# Mutating a nanobody against a Streptomyces alpha/beta fold hydrolase

Target, a Streptomyces alpha/beta fold hydrolase (possibly one domain): MAESVAHYDWGGDGPPLVLLHGLAGYAGEWEAVAVRLRARGHRVVAMDLRGHGDSERKPGDTGASAHARDVAGLLDRLGLGPAVLVGQSLGGRVALRTAHEHPRLVRALALVEADARPASDVRPT

Starting nanobody: QVKLEESGGGSVQTGGSLRLTCAASGRIDSSYTMGWFRQAPGKEREFVSGIILSDGHSGYADSVKGRFTISRDNAKNTVDLQMNSLKPEDTAIYYCAALKGNYITTRESRWAYWGQGTQVTVSS

Computed backbone of the complex, before any changes:
């Protein structure tokens, strides 16, 4: 069964994007990116992967198929699909597995390098 | 500051309906999102529904989807939650909440303003 995941929903009527964070991250890291994507007309959603953020922190299964089921479950619950999955690091592996196991739910993949924050706003700390 | 005041709670039988209203006052405008959380005895508070005030985009927890409807009246700064087909599992204290931003999140910590809560009791 897919886990019930915590998520952010910026709304929008355009093509759906699901934003997937990396290891030790959470969905809120995408806020600046999500605002920009929403302004360009996309439907934008981000989720906390299992074991992260406000999603179940001690899941029994952390395998790639389990993550993929969570993405599929979120899309189903929100009535979204097919969507573009945008994944950073771990989120990229989740996006790839989701496309493999649930191809009818995935329109495309965008694999993002190690930092999801906008380059213009990021300062080393 | 934003102040939130819930009304409309009470007791109904299974299958009944209730309408909750949240009145917001203070520095609130269309840059906010309003919503409802609930807390059943012995459980953690959970997201129920939210609505982005600027465009009316709304979202629902799975457990209430199809039975509950959230709506807004920006002229009155109110948000209503129409609750139909109520079940004993819906028994909880319902809290109105607000955040500054045009998004809905299930993450409780992002909601900066909270009402005192109103009790809903659904009997069999």
């Amino acid at each position: 069964m897919a886990e019930s995941v915590a998520h952010y929903d910026w709304g929008g009527d355009g093509p759906p994007l699901v934003l997937l964070h990396g290891l030790a991250g959470y969905a809120g890291e995408w806020e600046a990116v999500a605002v920009r994507l929403r302004a360009r007309g996309h439907r934008v959603v981000a989720m906390d992967l299992r074991g992260h953020g406000d999603s179940e922190r001690k899941p029994g299964d952390t395998g790639a198929s389990a993550h993929a089921r969570d993405v599929a479950g979120l899309l189903d619950r929100l009535g979204l699909g097919p969507a573009v999955l945008v994944g950073q690091s771990l989120g990229g592996r989740v996006a790839l597995r989701t496309a493999h196991e649930h191809p009818r739910l995935v329109r495309a993949l965008a694999l993002v390098e190690a930092d999801a924050r906008p380059a213009s706003d990021v300062r080393p700390t | 500051q934003v102040k939130l005041e819930e009304s409309g709670g009470g007791s109904v039988q299974t299958g009944g309906s209730l309408r909750l209203t949240c009145a917001a006052s203070g520095r609130i405008d269309s840059s906010y999102t309003m919503g409802w959380f609930r807390q059943a005895p012995g459980k953690e508070r959970e997201f129920v529904s939210g609505i982005i005030l600027s465009d009316g985009h709304s979202g629902y927890a799975d457990s209430v989807k199809g039975r509950f409807t959230i709506s807004r009246d920006n002229a009155k700064n109110t948000v209503d939650l129409q609750m139909n087909s109520l079940k004993p599992e819906d028994t909880a204290i319902y809290y109105c909440a607000a955040l500054k931003g045009n998004y809905i999140t299930t993450r409780e910590s992002r909601w900066a303003y909270w009402g005192q809560g109103t009790q809903v009791t659904v009997s069999s």

All structures and binding effects here are computed rather than measured, and may be mistaken.

## Candidate 1

Is His57Ser + Asn102Ile + Thr106Phe expected to weaken binding?

Prediction: Yes, greatly, so the starting design remains the template, the best design so far. The template's His57, in CDR2, hydrogen-bonds to target Asp9, while in CDR3 Asn102 grazes target Trp10 and Thr106 bonds to target His7's backbone. The candidate cannot be placed reliably, leaving the cause unclear.

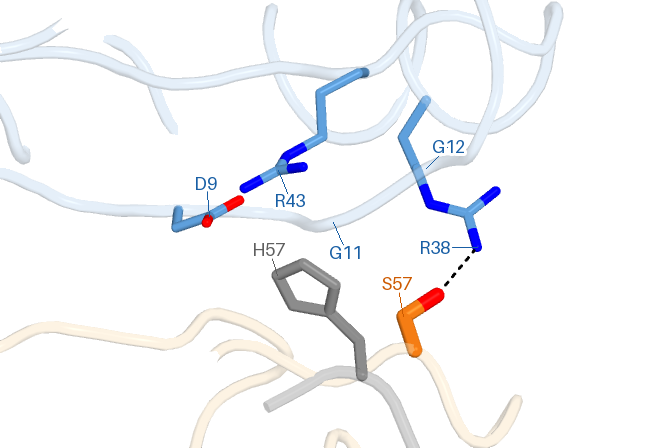
His57Ser near target Asp9 and Gly11, with the old side chain gray, the new one orange and target residues blue. Dashes in these pictures mark polar contacts in a single prediction; a bond that most other predictions lack is treated as absent in the text.

## Candidate 2

What does His57Asn + Tyr103Ala + Arg110Ser do to predicted affinity?

Prediction: It reduces it sharply. The template's Tyr103 lies against target Tyr8 and Trp10, Arg110 against target Tyr8, and His57 against target Asp9. No convincing complex emerges, perhaps because the smaller replacements cover too little of this strand.

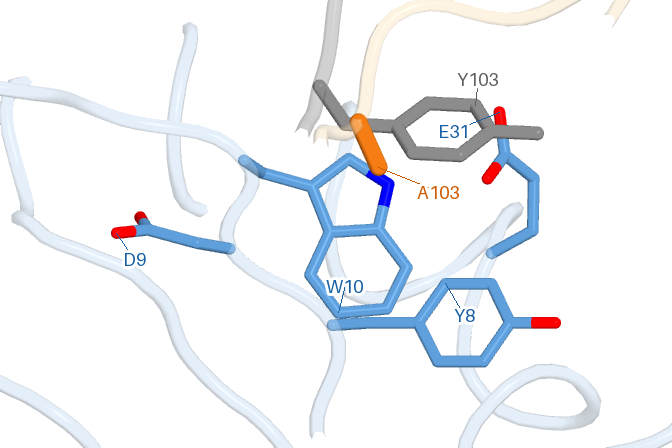
Tyr103Ala beside target Tyr8 and Trp10.

## Candidate 3

If built, would Asp29Ser + His57Tyr + Arg107Asp beat the template?

Prediction: Probably not; it falls far short. Binder Arg107 forms salt bridges with target Asp48 and Asp54, whereas aspartate puts negative charge beside them. Repulsion may outweigh the new hydrogen bond from binder Tyr57 to target Arg43. Binder position 29 makes no lasting contact either way.

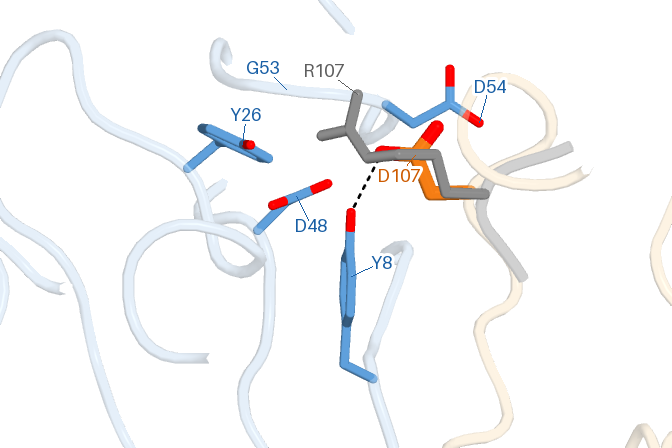
Arg107Asp near target Tyr8, Asp48 and Asp54.

## Candidate 4

What binding outcome is expected for Tyr103Leu + Ile104Thr + Arg107Tyr?

Prediction: Likely comparable to the template, which stays. Binder Leu103 still touches target Tyr8 and Trp10, and Thr104 keeps the backbone bond to target Asp9. Binder Tyr107 loses arginine's salt bridges but retains its packing and hydrogen-bonds to target Asp48, which may compensate.

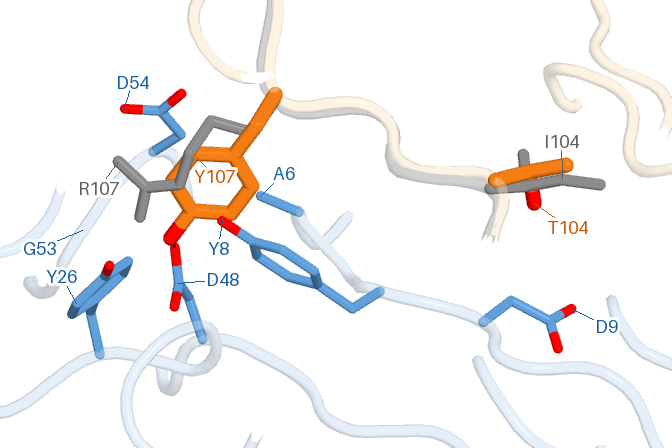
Arg107Tyr + Ile104Thr near target Tyr8, Asp9, Asp48 and Asp54.

## Candidate 5

Does Asp55Tyr + His57Tyr + Thr106Ser make a weaker predicted binder?

Prediction: No, a stronger one, and it becomes the template. Binder position 55 trades its salt bridge with target Arg38 for packing there and a hydrogen bond to target Trp10's backbone. Binder Tyr57 keeps the bond to target Asp9 and also reaches target Arg43, while Ser106 lets go of target His7.

The nanobody shifts: its framework leaves target Arg77, its Ile52 meets target Trp10, and its Asn102 bonds to target Glu31. The tyrosines plausibly help by combining broad rings with hydrogen bonding, but this candidate isolates no single mutation.

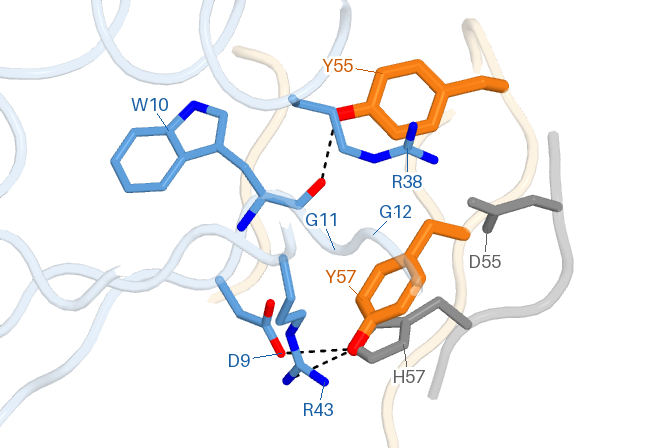
His57Tyr + Asp55Tyr near target Asp9, Trp10, Arg38 and Arg43.

## Candidate 6

How does Tyr103Asn + Arg107Lys + Arg110Leu affect computed affinity?

Prediction: It drops steeply. In the new template, Arg107 touches target Ala6 and Asp54, and Arg110 lies against target Tyr8 and Tyr26 while salt-bridging to Asp54. Losing that charge pair and binder Tyr103's ring could both matter, though the candidate has no dependable pose.

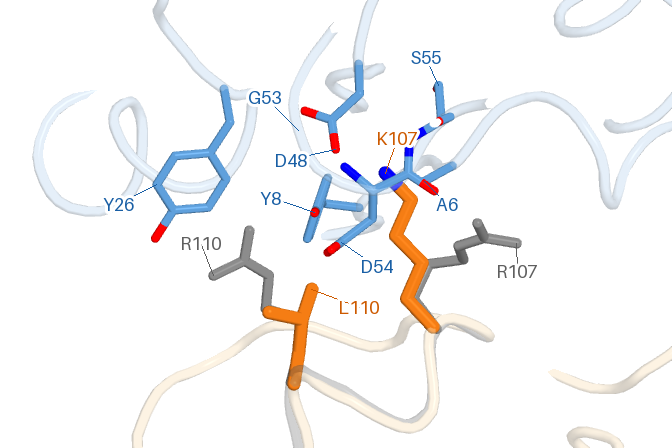
Arg110Leu + Arg107Lys, overlaid on the template's pose, near target Ala6, Tyr8 and Asp54.

## Candidate 7

Would Arg107Asp alone be expected to outbind the template?

Prediction: Probably not; it fares far worse. The binder's arginine, hydrogen-bonded to target Asp54's backbone, gives way to a short acid. The resulting arrangement is uncertain, but repulsion from this acidic patch would also fit candidate 3.

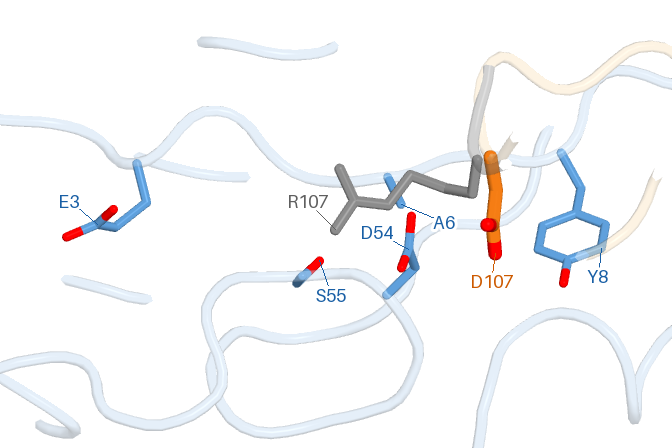
Arg107Asp near target Glu3, Ala6 and Asp54.

## Candidate 8

How is Ile52Lys expected to bind relative to the template?

Prediction: Likely much more weakly. Binder Ile52, in CDR2, rests against target Trp10. A charged lysine presumably suits that hydrophobic contact poorly, although no trustworthy structure shows where it goes.

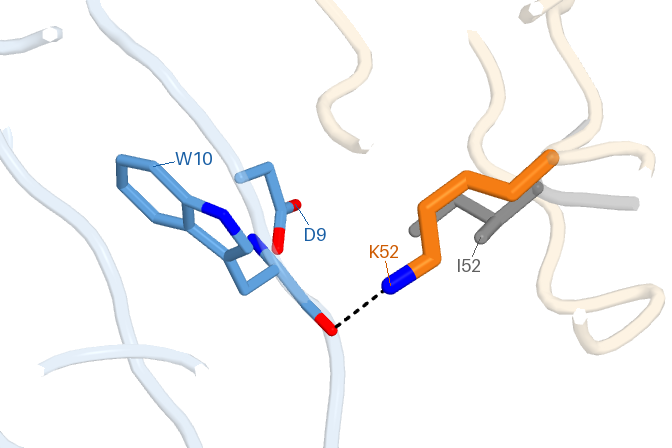
Ile52Lys beside target Asp9 and Trp10.

## Candidate 9

Does Arg110Asn weaken modelled binding?

Prediction: Yes, severely. Binder Asn110 still touches and hydrogen-bonds to target Tyr8, but loses target Tyr26 and the Asp54 salt bridge. Binder Asn102 also loses contacts with target Glu31 and Val35. Arginine's reach and charge appear important.

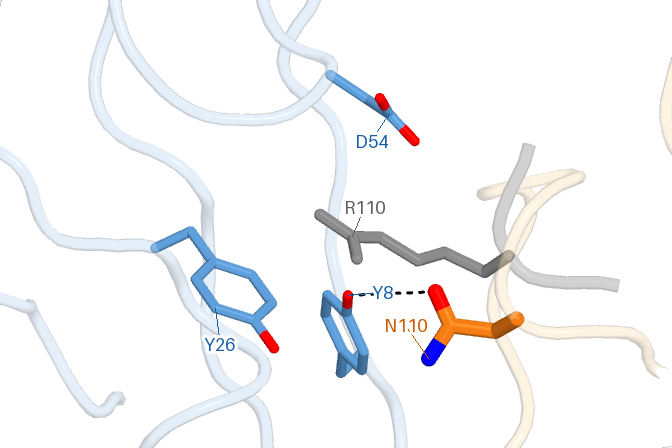
Arg110Asn near target Tyr8, Tyr26 and Asp54.

## Candidate 10

What happens to predicted affinity with Tyr57Ser + Tyr103Arg + Ile104Trp?

Prediction: It falls heavily. The binder gives up the rings that cover target Asp9, Gly11, Tyr8 and Trp10, and adds bulk where its backbone pairs with Asp9. Without a credible pose, these effects remain unresolved.

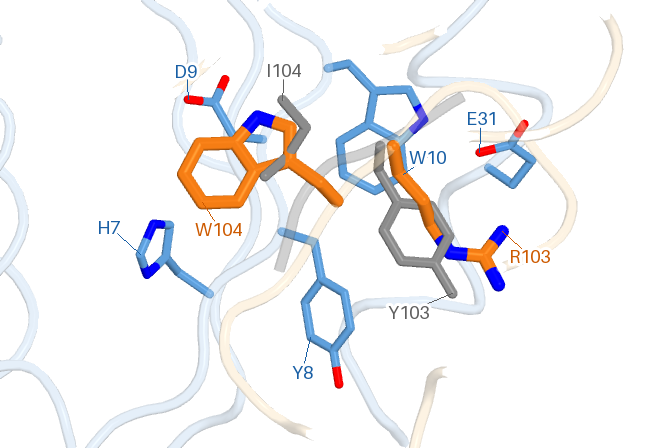
Tyr103Arg + Ile104Trp, overlaid on the template's pose, near target Tyr8, Asp9 and Trp10.

## Candidate 11

If made, would Ser109Arg outperform the template?

Prediction: Most likely, yes, and it becomes the template. Binder Ser109, in CDR3, hydrogen-bonds to target Asp54; arginine instead lies against it and forms a salt bridge. Pairing with this acidic loop residue apparently outweighs the nearby positive charge of target Arg57. Binder Arg107 also swaps a bond to target Asp54's backbone for one to Val5's, and binder Arg110 loses its bond to target Tyr8.

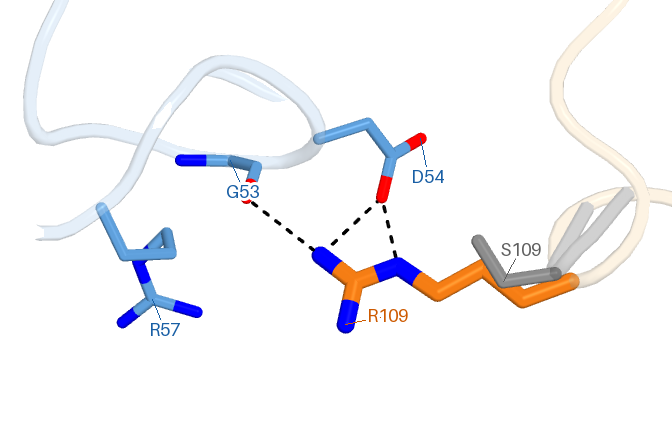
Ser109Arg near target Gly53, Asp54 and Arg57.

## Candidate 12

What is the expected binding outcome of Tyr55Asp?

Prediction: Likely impaired. Binder Asp55 restores the salt bridge with target Arg38 but loses tyrosine's packing there and its bond to target Trp10's backbone. Here, those contacts seem worth more than a charge pair.

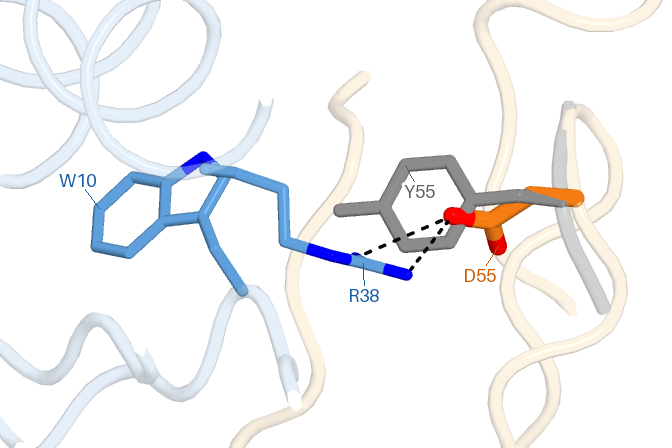
Tyr55Asp beside target Trp10 and Arg38.

## Candidate 13

Is Ile28Thr + Tyr55Asp + Tyr57His predicted to bind more weakly?

Prediction: Yes, more weakly. Binder position 28 has no steady contact before or after. The likelier causes are the CDR2 reversions, which remove hydrogen bonds to target Trp10 and Arg43. Binder Asn102 also releases target Glu31 and Val35.

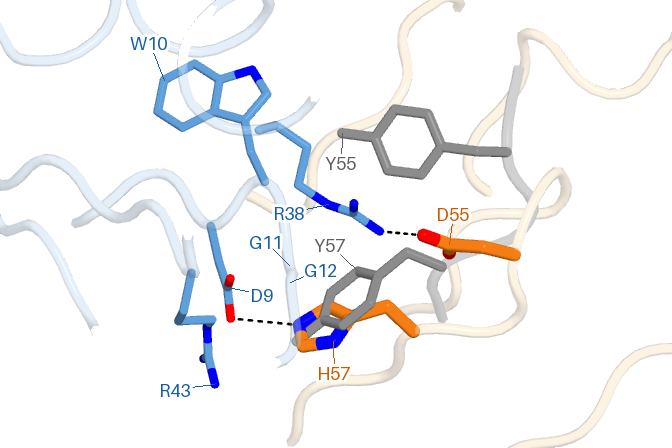
Tyr57His + Tyr55Asp near target Asp9, Trp10, Arg38 and Arg43.

## Candidate 14

What does Tyr103Asp + Arg107His + Arg109Lys do to modelled affinity?

Prediction: It lowers it greatly. Binder position 103 becomes charged where tyrosine touches target Tyr8, Trp10 and Ala27, and the arginines at 107 and 109 give way to shorter residues near target Asp54. Any of these could hurt; the complex is too uncertain to tell.

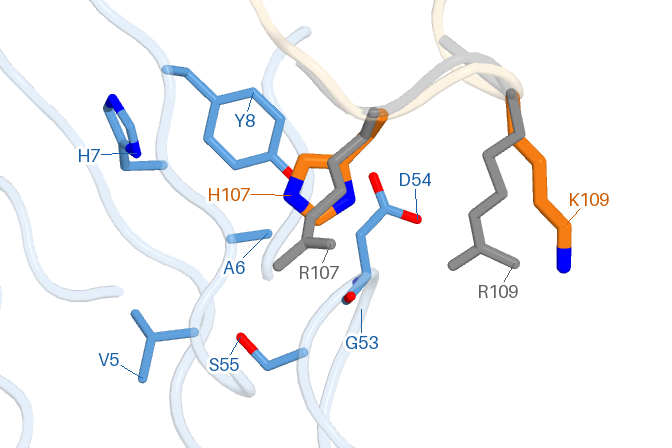
Arg107His + Arg109Lys, overlaid on the template's pose, near target Val5, Ala6 and Asp54.

## Candidate 15

Would a Gly101Tyr + Asn102Leu + Arg110Phe variant beat the template?

Prediction: Probably not; it trails far behind, with no reliable placement. Binder Gly101 only brushes target Glu31, and tyrosine might crowd it. Leucine cannot make binder Asn102's side-chain bond to that glutamate, nor can phenylalanine keep Arg110's salt bridge to target Asp54.

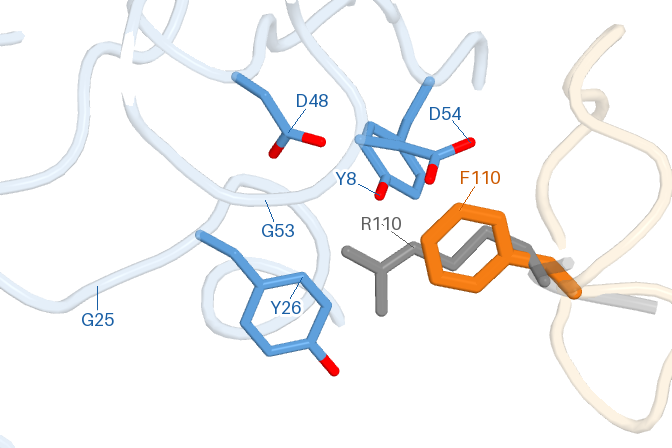
Arg110Phe near target Tyr8, Tyr26 and Asp54.

## Candidate 16

How is Tyr57His alone expected to compare with the template?

Prediction: Likely much impaired. Binder His57 holds target Asp9 and Gly11 but seems too short to reach Arg43, and binder Asn102 again leaves target Glu31 and Val35. The contacts do not explain why the loss exceeds that of candidate 13, which includes this mutation.

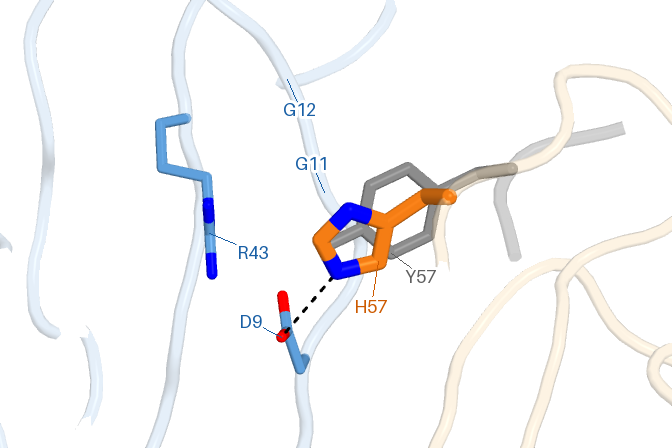
Tyr57His near target Asp9, Gly11 and Arg43.

## Candidate 17

Does Tyr103Met + Ile104His + Arg107Ile weaken computed binding?

Prediction: Yes, by a wide margin. Binder Met103 keeps target Tyr8 and Trp10 but exchanges Ala27 for Glu31, and binder His104 retains the backbone pairing. Binder Ile107 loses arginine's bonds to the backbone of target Glu3 and Val5. That may contribute, but so much survives that the large drop is only partly explained.

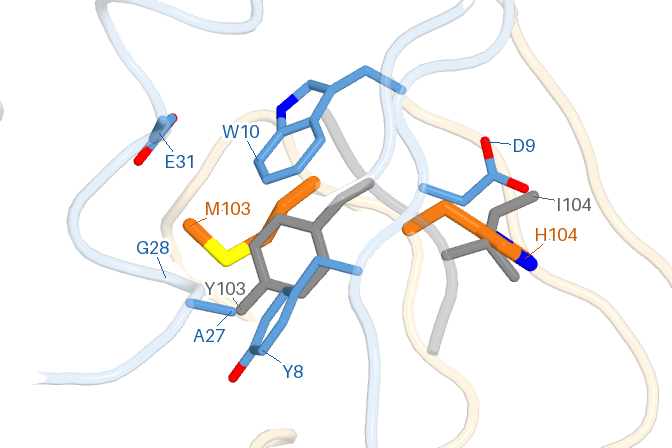
Tyr103Met + Ile104His near target Tyr8, Asp9, Trp10 and Glu31.

## Which design comes out best?

Candidate 11, carrying Asp55Tyr + His57Tyr + Thr106Ser + Ser109Arg, is predicted to bind far better than the starting nanobody.

Final sequence: QVKLEESGGGSVQTGGSLRLTCAASGRIDSSYTMGWFRQAPGKEREFVSGIILSYGYSGYADSVKGRFTISRDNAKNTVDLQMNSLKPEDTAIYYCAALKGNYITSRERRWAYWGQGTQVTVSS

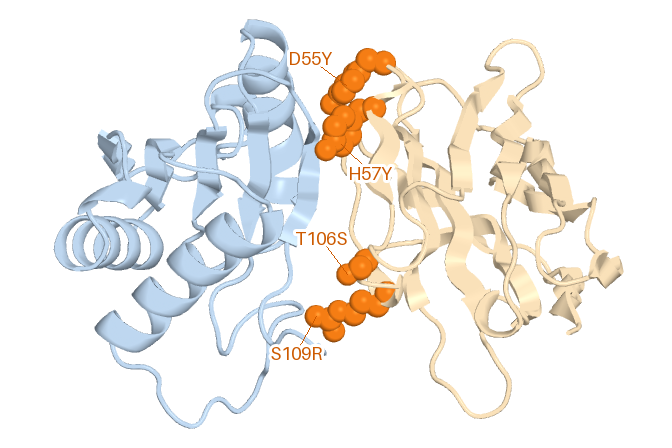
The final complex, with the target pale blue, the binder pale orange and side chains that differ from the start as orange spheres.

## What does this target want from a binder?

The predictions favor covering the target's His7 to Gly11 strand with hydrophobic side chains and hydrogen bonds. In the binder's CDR2, single mutations support Ile52 against target Trp10, Tyr55 against target Arg38, and Tyr57 linking target Asp9 and Arg43. In CDR3, Tyr103 covers target Tyr8 and Trp10, Ile104 and Thr105 bond to the strand's backbone, and polar Asn102 engages target Glu31, though none is tested alone. Leucine at binder position 103 and threonine at 104 are tolerated in one early combination.

Around target Asp54, the predictions favor long, positive side chains: arginines at binder positions 107, 109 and 110. They argue against an acid at 107, lysine at 52, shortening Arg110, and replacing the interface tyrosines with small or charged residues.